Side-chain replacements in a minibinder against CheYIII

The binder covered a patch on the chemotaxis protein CheYIII from Pelagibacterium, formed by one face of a helix and the loops beside it. The patch had a largely nonpolar middle, with an acidic side chain at one end and basic ones at the other. All structures and binding changes described here were computed, and none was measured.

The target sequence, which may represent one domain of the protein, was: MNTTLPPRLAILITSANGELSSTLAAMLRRLGLTNTRIARDSAEAFRLLSQSPYDAMIIDNAIGPEDGISVTRRVRLNAAAPNRAMAIVMVSGDMPSEQTREAQDAGIDEFVHLPTTAQTLAARLESAIAAPRPFVVSPTYAGPDRRREETPIDGQDRRTPVNGSPKPS

The starting binder, 85 residues long, was: MEREREREREIEKYVDELLEEENFVEKALELVKELGDEDFYEDVKYFAERTAKARKSGKDKILAKFLEVNLKELLKEVIKKLEKQ

Predicted complex (target, then binder):
Amino acid sequence: MNTTLPPRLAILITSANGELSSTLAAMLRRLGLTNTRIARDSAEAFRLLSQSPYDAMIIDNAIGPEDGISVTRRVRLNAAAPNRAMAIVMVSGDMPSEQTREAQDAGIDEFVHLPTTAQTLAARLESAIAAPRPFVVSPTYAGPDRRREETPIDGQDRRTPVNGSPKPS
Amino acid sequence: MEREREREREIEKYVDELLEEENFVEKALELVKELGDEDFYEDVKYFAERTAKARKSGKDKILAKFLEVNLKELLKEVIKKLEKQ
């Protein structure tokens, strides 16, 4: 399996669906990415994030009782560095366009529709980790900069960018 | 080349037909065993057995398709590697 991602990248997989988590972990193993941890709910995810740095989180929206969009928002607004700015890739099988937009607004870097292949997952991880958009912080948003797709109301941007380095490749 | 694209379609058809057989897990494992690569064997075993389980349960269609897509890609890769031996 051919990918340019370093094999020691620390990846957190967050999903209440144990079979999905195991499948994602097996796909990552095929990519040479074996430094993975699985969180089955938001409490476990935040406990793990408080204990170690991660390069990326792969998150399922259906991780009740809190959904993956809410977990993403909490990470972007509340997690300690460096995990606040880690790559976040959301996976979902059938998610309405409105919820996809909500996920983007919560601060995901990439979205992957299931079913997917190892090659597609790797490309999304590479995009999220190696070529992230600048990270920005405002009172209501923290995450990858998406202003080029918004129409300014008065042409003024009130968000304050975080002057942080892009994540290492 | 058109010849390479035709071979790709032949491999895909063969794998599609294999995955429709009742004993596809056994046949997939026999195929990958010929390759002699333990990592491929473990991967094929993982995805084949779980695809069969997910198909039988019927509880999660998206997961079943996800597992099957990955198994299909693995088997196509195995066949291509065997042809180079």
């Amino acid at each position: 399996m051919n990918t340019t991602l370093p094999p020691r990248l620390a990846i957190l997989i967050t999903s209440a669906n144990g079979e999905l988590s195991s499948t994602l972990a097996a796909m990552l193993r095929r990519l040479g990415l074996t430094n993975t941890r699985i969180a089955r709910d938001s409490a476990e995810a935040f406990r793990l994030l408080s204990q170690s740095p991660y390069d990326a989180m792969i998150i399922d929206n259906a991780i009740g009782p809190e959904d993956g969009i809410s977990v993403t928002r909490r990470v972007r607004l509340n997690a300690a560095a460096p995990n606040r700015a880690m790559a976040i890739v959301m996976v979902s099988g059938d998610m309405p366009s409105e919820q996809t937009r909500e996920a983007q607004d919560a601060g995901i870097d990439e979205f992957v529709h299931l079913p997917t292949t190892a090659q597609t997952l790797a490309a999304r991880l590479e995009s999220a980790i190696a070529a992230p958009r600048p990270f920005v912080v405002s009172p209501t948003y923290a995450g990858p900069d998406r202003r080029r797709e918004e129409t300014p109301i008065d042409g003024q941007d009130r968000r304050t960018p975080v002057n942080g380095s892009p994540k290492p490749s | 080349m058109e010849r390479e694209r035709e071979r790709e379609r032949e491999i895909e058809k063969y794998v599609d037909e294999l995955l429709e057989e009742e004993n596809f897990v056994e046949k997939a494992l026999e195929l990958v065993k010929e390759l002699g690569d333990e990592d491929f064997y473990e991967d094929v075993k993982y995805f084949a057995e779980r695809t069969a389980k997910a198909r039988k349960s019927g509880k999660d269609k998206i997961l079943a398709k996800f597992l099957e897509v990955n198994l299909k890609e693995l088997l196509k890769e195995v066949i291509k590697k065997l042809e180079k031996q």

The target's helix presented Glu19, Leu20, Ser22, Thr23, Ala26, Met27, Arg29 and Arg30, while its loops supplied Asn17, Gly93 and the stretch from Leu114 to Thr117. The binder met this surface with its third and fourth helices and the loop between them. At each step, a script applied replacements to the best design so far.

Step 1. Computationally, the binder carrying K53V and E73I bound less favorably than the starting design. In the binder's third helix, Lys53 had grazed the target's Glu19, and valine made no lasting contact. In the fourth, Ile73 rested against the target's Thr117, which glutamate had only brushed, while binder Phe47 lost contact with target Arg30. Removing a positive charge near Glu19 may have cost more than the new packing returned. Neither replacement was kept.

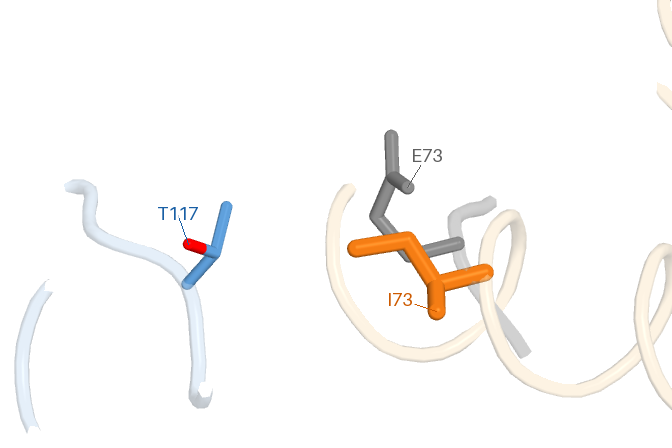
E73I beside target Thr117, with the old side chain in gray, the new one in orange and target residues in blue. Dashes in these pictures mark polar contacts in a single prediction; the text counts only contacts that most of the models share.

Step 2. The predicted affinity of the F47R, K65W and L74E variant came out far behind that of the starting design. Binder Phe47 had lain against target Ala26 and Arg30, Lys65 against Pro115, and Leu74 against Arg30. The variant could not be placed reliably, so its contacts were unknown. Putting charges at two nonpolar contact positions, including an arginine facing Arg30, was a plausible cause, though the bulky tryptophan may also have contributed. The starting design was retained.

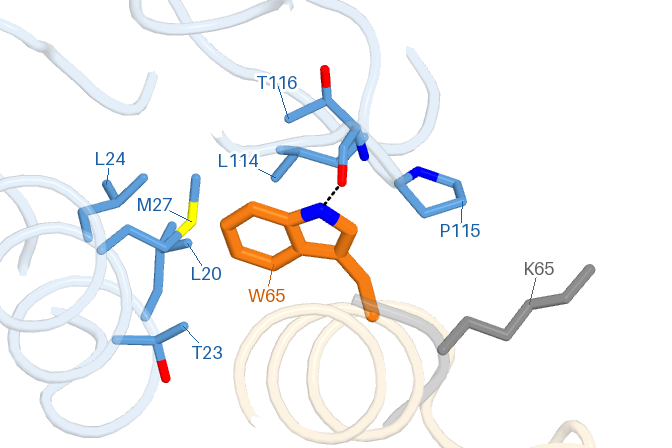
K65W with nearby target residues, including Leu114, Pro115 and Thr116.

Step 3. Y46W, L74V and E77D yielded a binder predicted to grip the target more firmly than the starting design. Binder Tyr46 had touched target Ala26 and hydrogen-bonded to the backbone of Ser22. Tryptophan gave up that bond but spread across Ser22, Thr23 and Ala26, small residues that leave room for a broad ring. The binder's shorter Val74 and Asp77 preserved, respectively, the packing and the salt bridge with target Arg30. The wider coverage by tryptophan may have explained the gain, which came despite the loss of binder Arg50's salt bridge to target Glu19. All three replacements were carried forward.

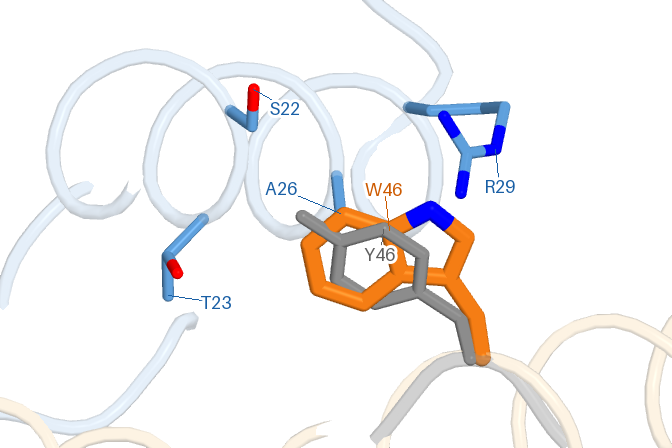
Y46W against target Ser22, Thr23, Ala26 and Arg29.

Step 4. With A54Q and F66L, the complex was expected to form more readily than with the best design so far. Binder Gln54 just reached target Glu19, where alanine had made no stable contact. At the center of the interface, binder Leu66 kept phenylalanine's contacts with target Thr23, Met27 and Leu114 through Thr116, but no longer reached Leu20 or Leu24. Binder Phe47 now met target Met27, and binder Asn70 gained a hydrogen bond to the backbone of target Ala118. The smaller leucine may have let its neighbors settle closer, although its effect was not separated from that of Gln54. Both were kept.

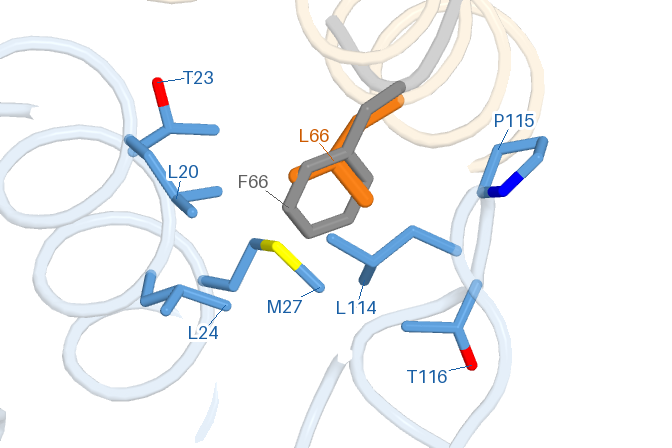
F66L among target Leu20, Thr23, Leu24, Met27 and Leu114 through Thr116.

Step 5. In predicted binding, the A64I and V74A variant outperformed the best design so far. Binder position 64, in the fourth helix, had no lasting contact with the target as either residue. Ala74 only skimmed target Arg30, against which valine had rested, and binder Leu66 lost touch with target Leu114. The contacts did not explain the gain. Both replacements were carried forward.

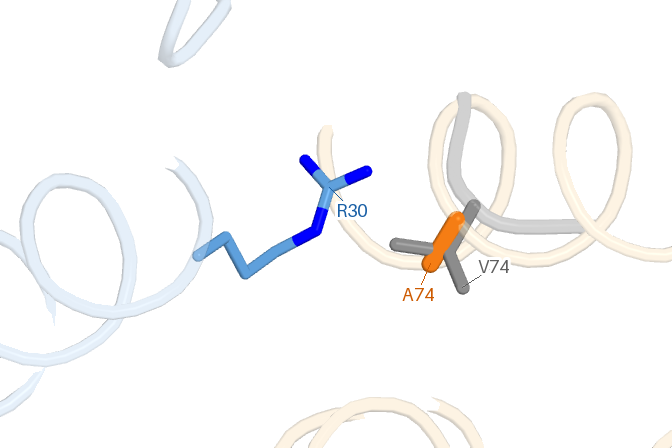
V74A beside target Arg30.

Step 6. Computationally, the binder carrying D60K and L67Q bound far less favorably than the best design so far. Asp60, in the binder's loop, had hydrogen-bonded to target Asn17, and binder Leu67 had lain against target Thr23. No dependable arrangement emerged for the variant. Lysine cannot accept a hydrogen bond as aspartate does, and glutamine put a polar group at a nonpolar contact, so either could have been responsible. Both were discarded.

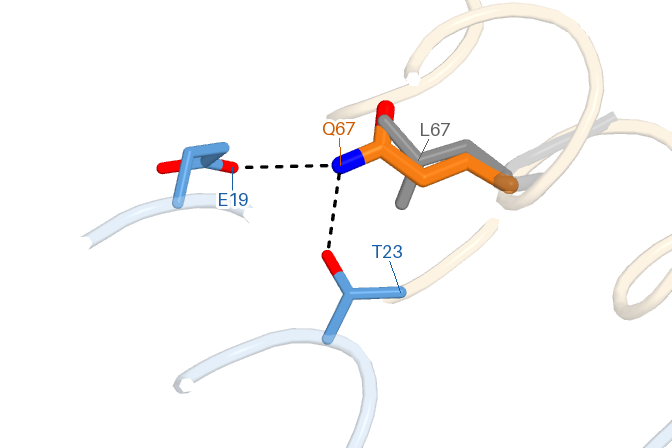
L67Q near target Glu19 and Thr23.

Step 7. The modelled affinity of the L66H and E73W variant fell well short of that of the best design so far. Binder His66 retained leucine's contacts and added a hydrogen bond to the backbone of target Thr116. Binder Trp73 left target Thr117, where glutamate had by then settled, for Met1, Arg30 and Gln119. The binder also lost Val69's contact with Thr117 and Asp77's salt bridge to Arg30. A polar ring may have been costly to bury, or tryptophan may have disturbed the surroundings of Arg30. Neither was kept.

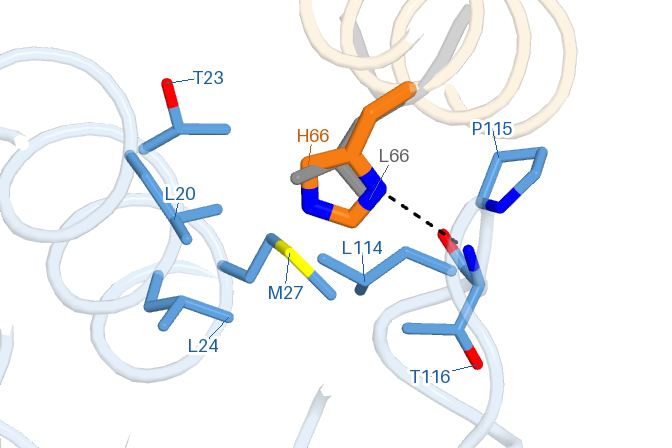
L66H among target residues including Thr23, Met27, Pro115 and Thr116.

Step 8. D43K, K65H and L66A produced a binder expected to hold the target much less firmly than the best design so far. It adopted a different position, with Lys43 meeting target Pro6, Arg8 and Leu9 and forming a salt bridge with Asp55, whereas aspartate had lain against Arg30. Binder His65 and Ala66 made no lasting contacts. Shrinking the central leucine and bringing a positive charge toward Arg30 could each have disfavored the original site. The variant was set aside.

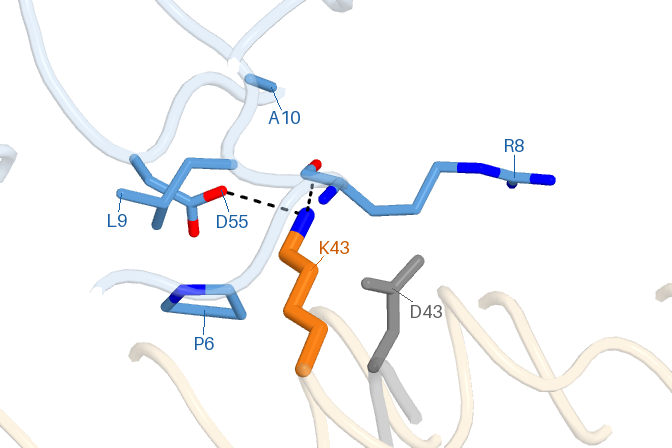
D43K with target Pro6, Arg8, Leu9, Ala10 and Asp55, the old binder laid onto the new pose.

Step 9. After L66I and N70Q, the complex was predicted to form far less readily than with the best design so far. The variant's position on the target was uncertain. Binder Leu66 had sat between the target's helix and loop, while binder Asn70 had touched target Met27 and hydrogen-bonded to the backbone of Thr116 and Ala118. Isoleucine branches closer to the backbone than leucine, and glutamine holds its amide farther out than asparagine, so even these conservative changes may have spoiled a close fit. Both were dropped.

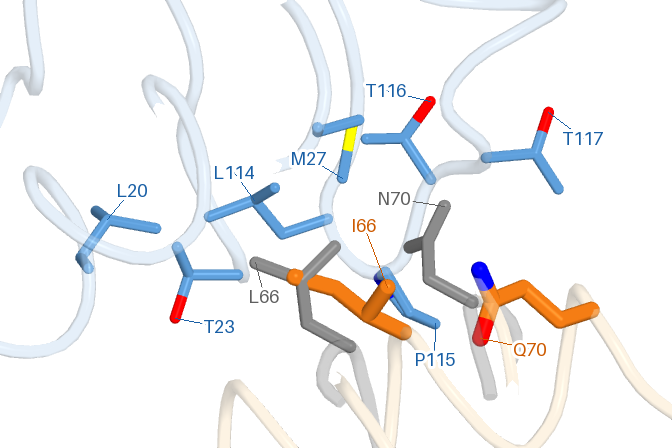
L66I and N70Q with target residues including Thr23, Met27 and Leu114 through Thr117.

Step 10. In computed binding, the D43E, I62A and L67R variant underperformed the best design so far by a wide margin. Binder Glu43 still touched target Arg30, but Ala62 scarcely reached target Gly93, whereas isoleucine had covered both Gly93 and Leu114. Binder Arg67 exchanged leucine's packing for hydrogen bonds to target Thr23 and the backbone of Glu19, along with a salt bridge to Glu19. These bonds, and a new contact between binder Leu63 and target Leu20, apparently failed to make up for the lost nonpolar packing. None of the replacements was kept.

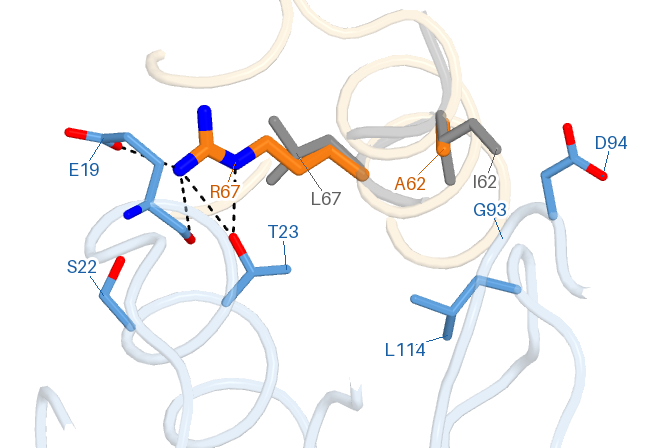
L67R and I62A with target Glu19, Ser22, Thr23, Gly93, Asp94 and Leu114.

Step 11. Computationally, the binder carrying N70Y and D77N bound much less favorably than the best design so far. It could not be positioned with any certainty. Tyrosine was probably too large to reproduce binder Asn70's bonds to the target backbone, and neutral Asn77 could not form aspartate's salt bridge with target Arg30. Both replacements were discarded.

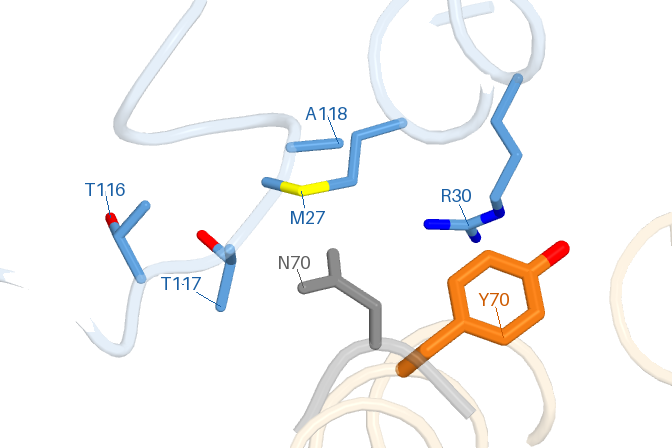
N70Y near target Met27, Arg30 and Thr116 through Ala118, the variant laid onto the earlier design's pose.

Step 12. The predicted affinity of the W46E and N70D variant came out far behind that of the best design so far. Binder Glu46 held none of tryptophan's contacts. Binder Asp70 stayed against target Met27 but lost its bonds to the target backbone, consistent with a carboxylate's inability to donate hydrogen bonds. Target Arg30 now paired with binder Asp70 and Asp43 instead of Asp77. Binder Phe47 also reached target Thr23, and binder Arg50 bonded to target Ser22, but these additions seemingly did not offset the losses. The variant was not retained.

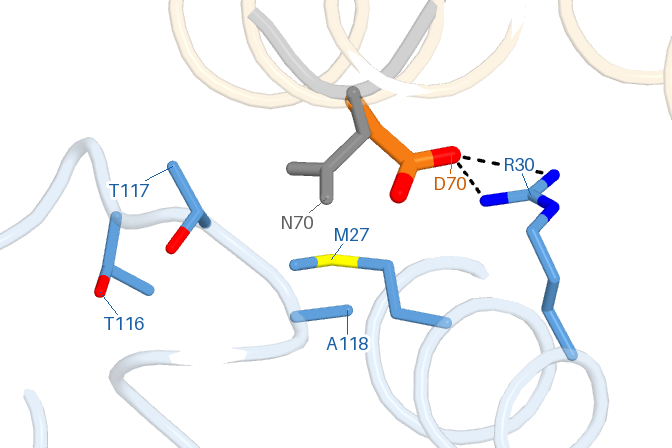
N70D with target Met27, Arg30 and Thr116 through Ala118.

Step 13. W46Y and L66F gave a binder modelled to grip the target far less firmly than the best design so far. With these two starting residues restored, the binder shifted. Its Tyr46 touched target Ala26 and Arg30 but not Ser22 or Thr23, and its Phe66 again reached target Leu20. Binder Asp39 and Phe40 picked up contacts around target Thr117 and Gln119, while binder Ile62 left target Gly93 and Leu114, and binder Phe47 left target Ala26. This suggested that Trp46, Leu66 or both mattered to the earlier gains, and both stayed.

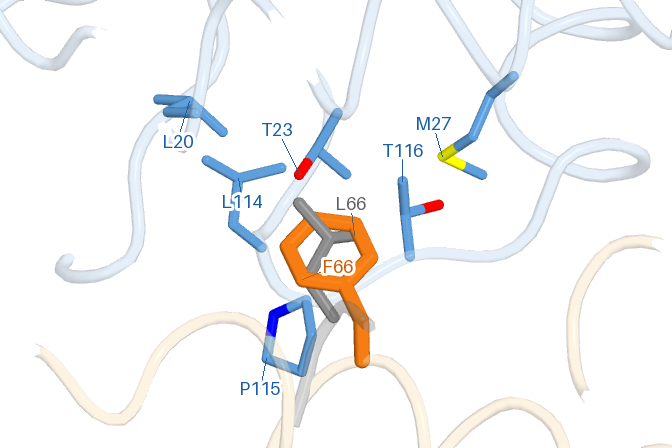
L66F among target Leu20, Thr23, Met27 and Leu114 through Thr116.

Step 14. With E17K and A74L, the complex was expected to form about as readily as with the best design so far. Position 17, in the binder's first helix, made no lasting target contact with either charge. Binder Leu74 restored packing against target Arg30, which alanine had only grazed. That contact seemed to add little, unless the charge reversal masked a benefit. Neither replacement was adopted.

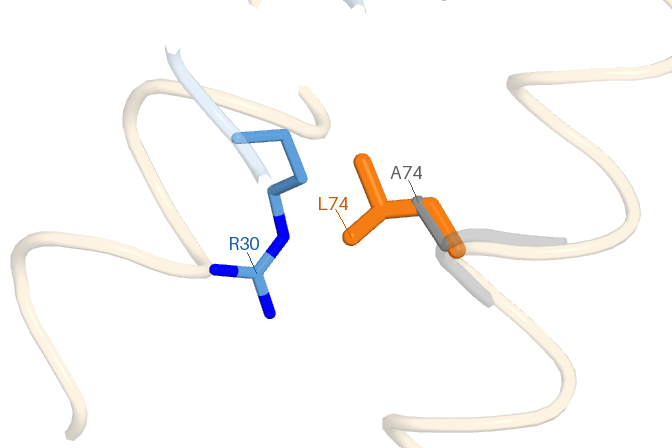
A74L beside target Arg30.

Step 15. In predicted binding, the D60E and D77N variant greatly underperformed the best design so far. The binder shifted, losing position 60's hydrogen bond to target Asn17, position 77's salt bridge to target Arg30, and Glu73's contact with target Thr117. Lengthening one aspartate and neutralizing the other may have loosened both ends of the interface. Both replacements were discarded.

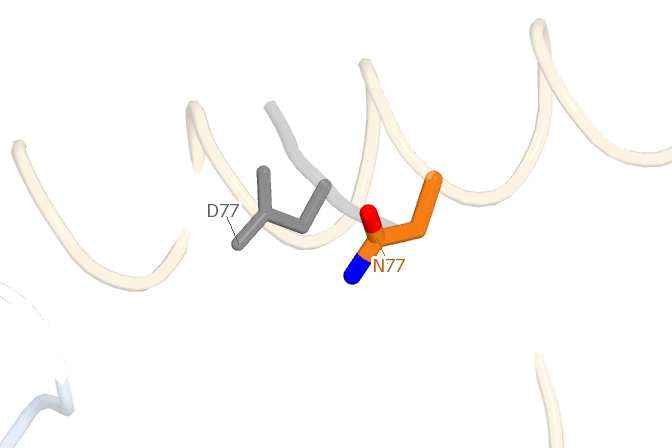
D77N, with the old binder laid onto the new pose and no target residue close enough to be drawn.

The best design overall was that of step 5, which differed from the start by Y46W, A54Q, A64I, F66L, L74A and E77D. Its interface was modelled with confidence, and its predicted binding was far stronger than that of the starting design.

The final sequence was: MEREREREREIEKYVDELLEEENFVEKALELVKELGDEDFYEDVKWFAERTAKQRKSGKDKILIKLLEVNLKEALKDVIKKLEKQ

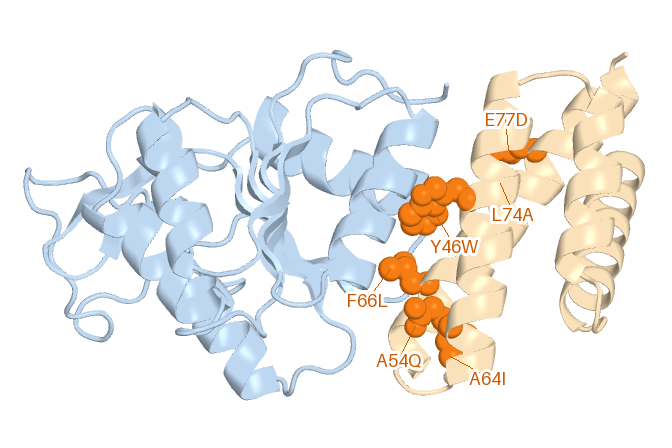
The whole final complex, with the target in pale blue, the binder in pale orange and the side chains that differ from the start as orange spheres.

Because replacements were always made in groups, the preference at any single position remained an inference. The predictions favored a nonpolar core on the binder: a broad Trp46 over target Ser22, Thr23 and Ala26, Phe47 against Ala26, Met27 and Arg30, and a medium-sized Leu66 between the target's helix and Pro115. Binder Ile62 and Leu67 extended this core over target Gly93, Leu114 and Thr23. Around it, the predictions favored short polar side chains, with binder Asn70 bonding to the backbone of target Thr116 and Ala118, Asp60 bonding to target Asn17, and Asp77 pairing with target Arg30. Binder position 74 appeared to tolerate nonpolar residues of several sizes. The predictions disfavored variants that put charged or polar groups in the core, shrank positions 62 or 66 to alanine, altered Asn70 or Asp60, neutralized Asp77, or placed a positive charge opposite Arg30, even when new hydrogen bonds or salt bridges appeared.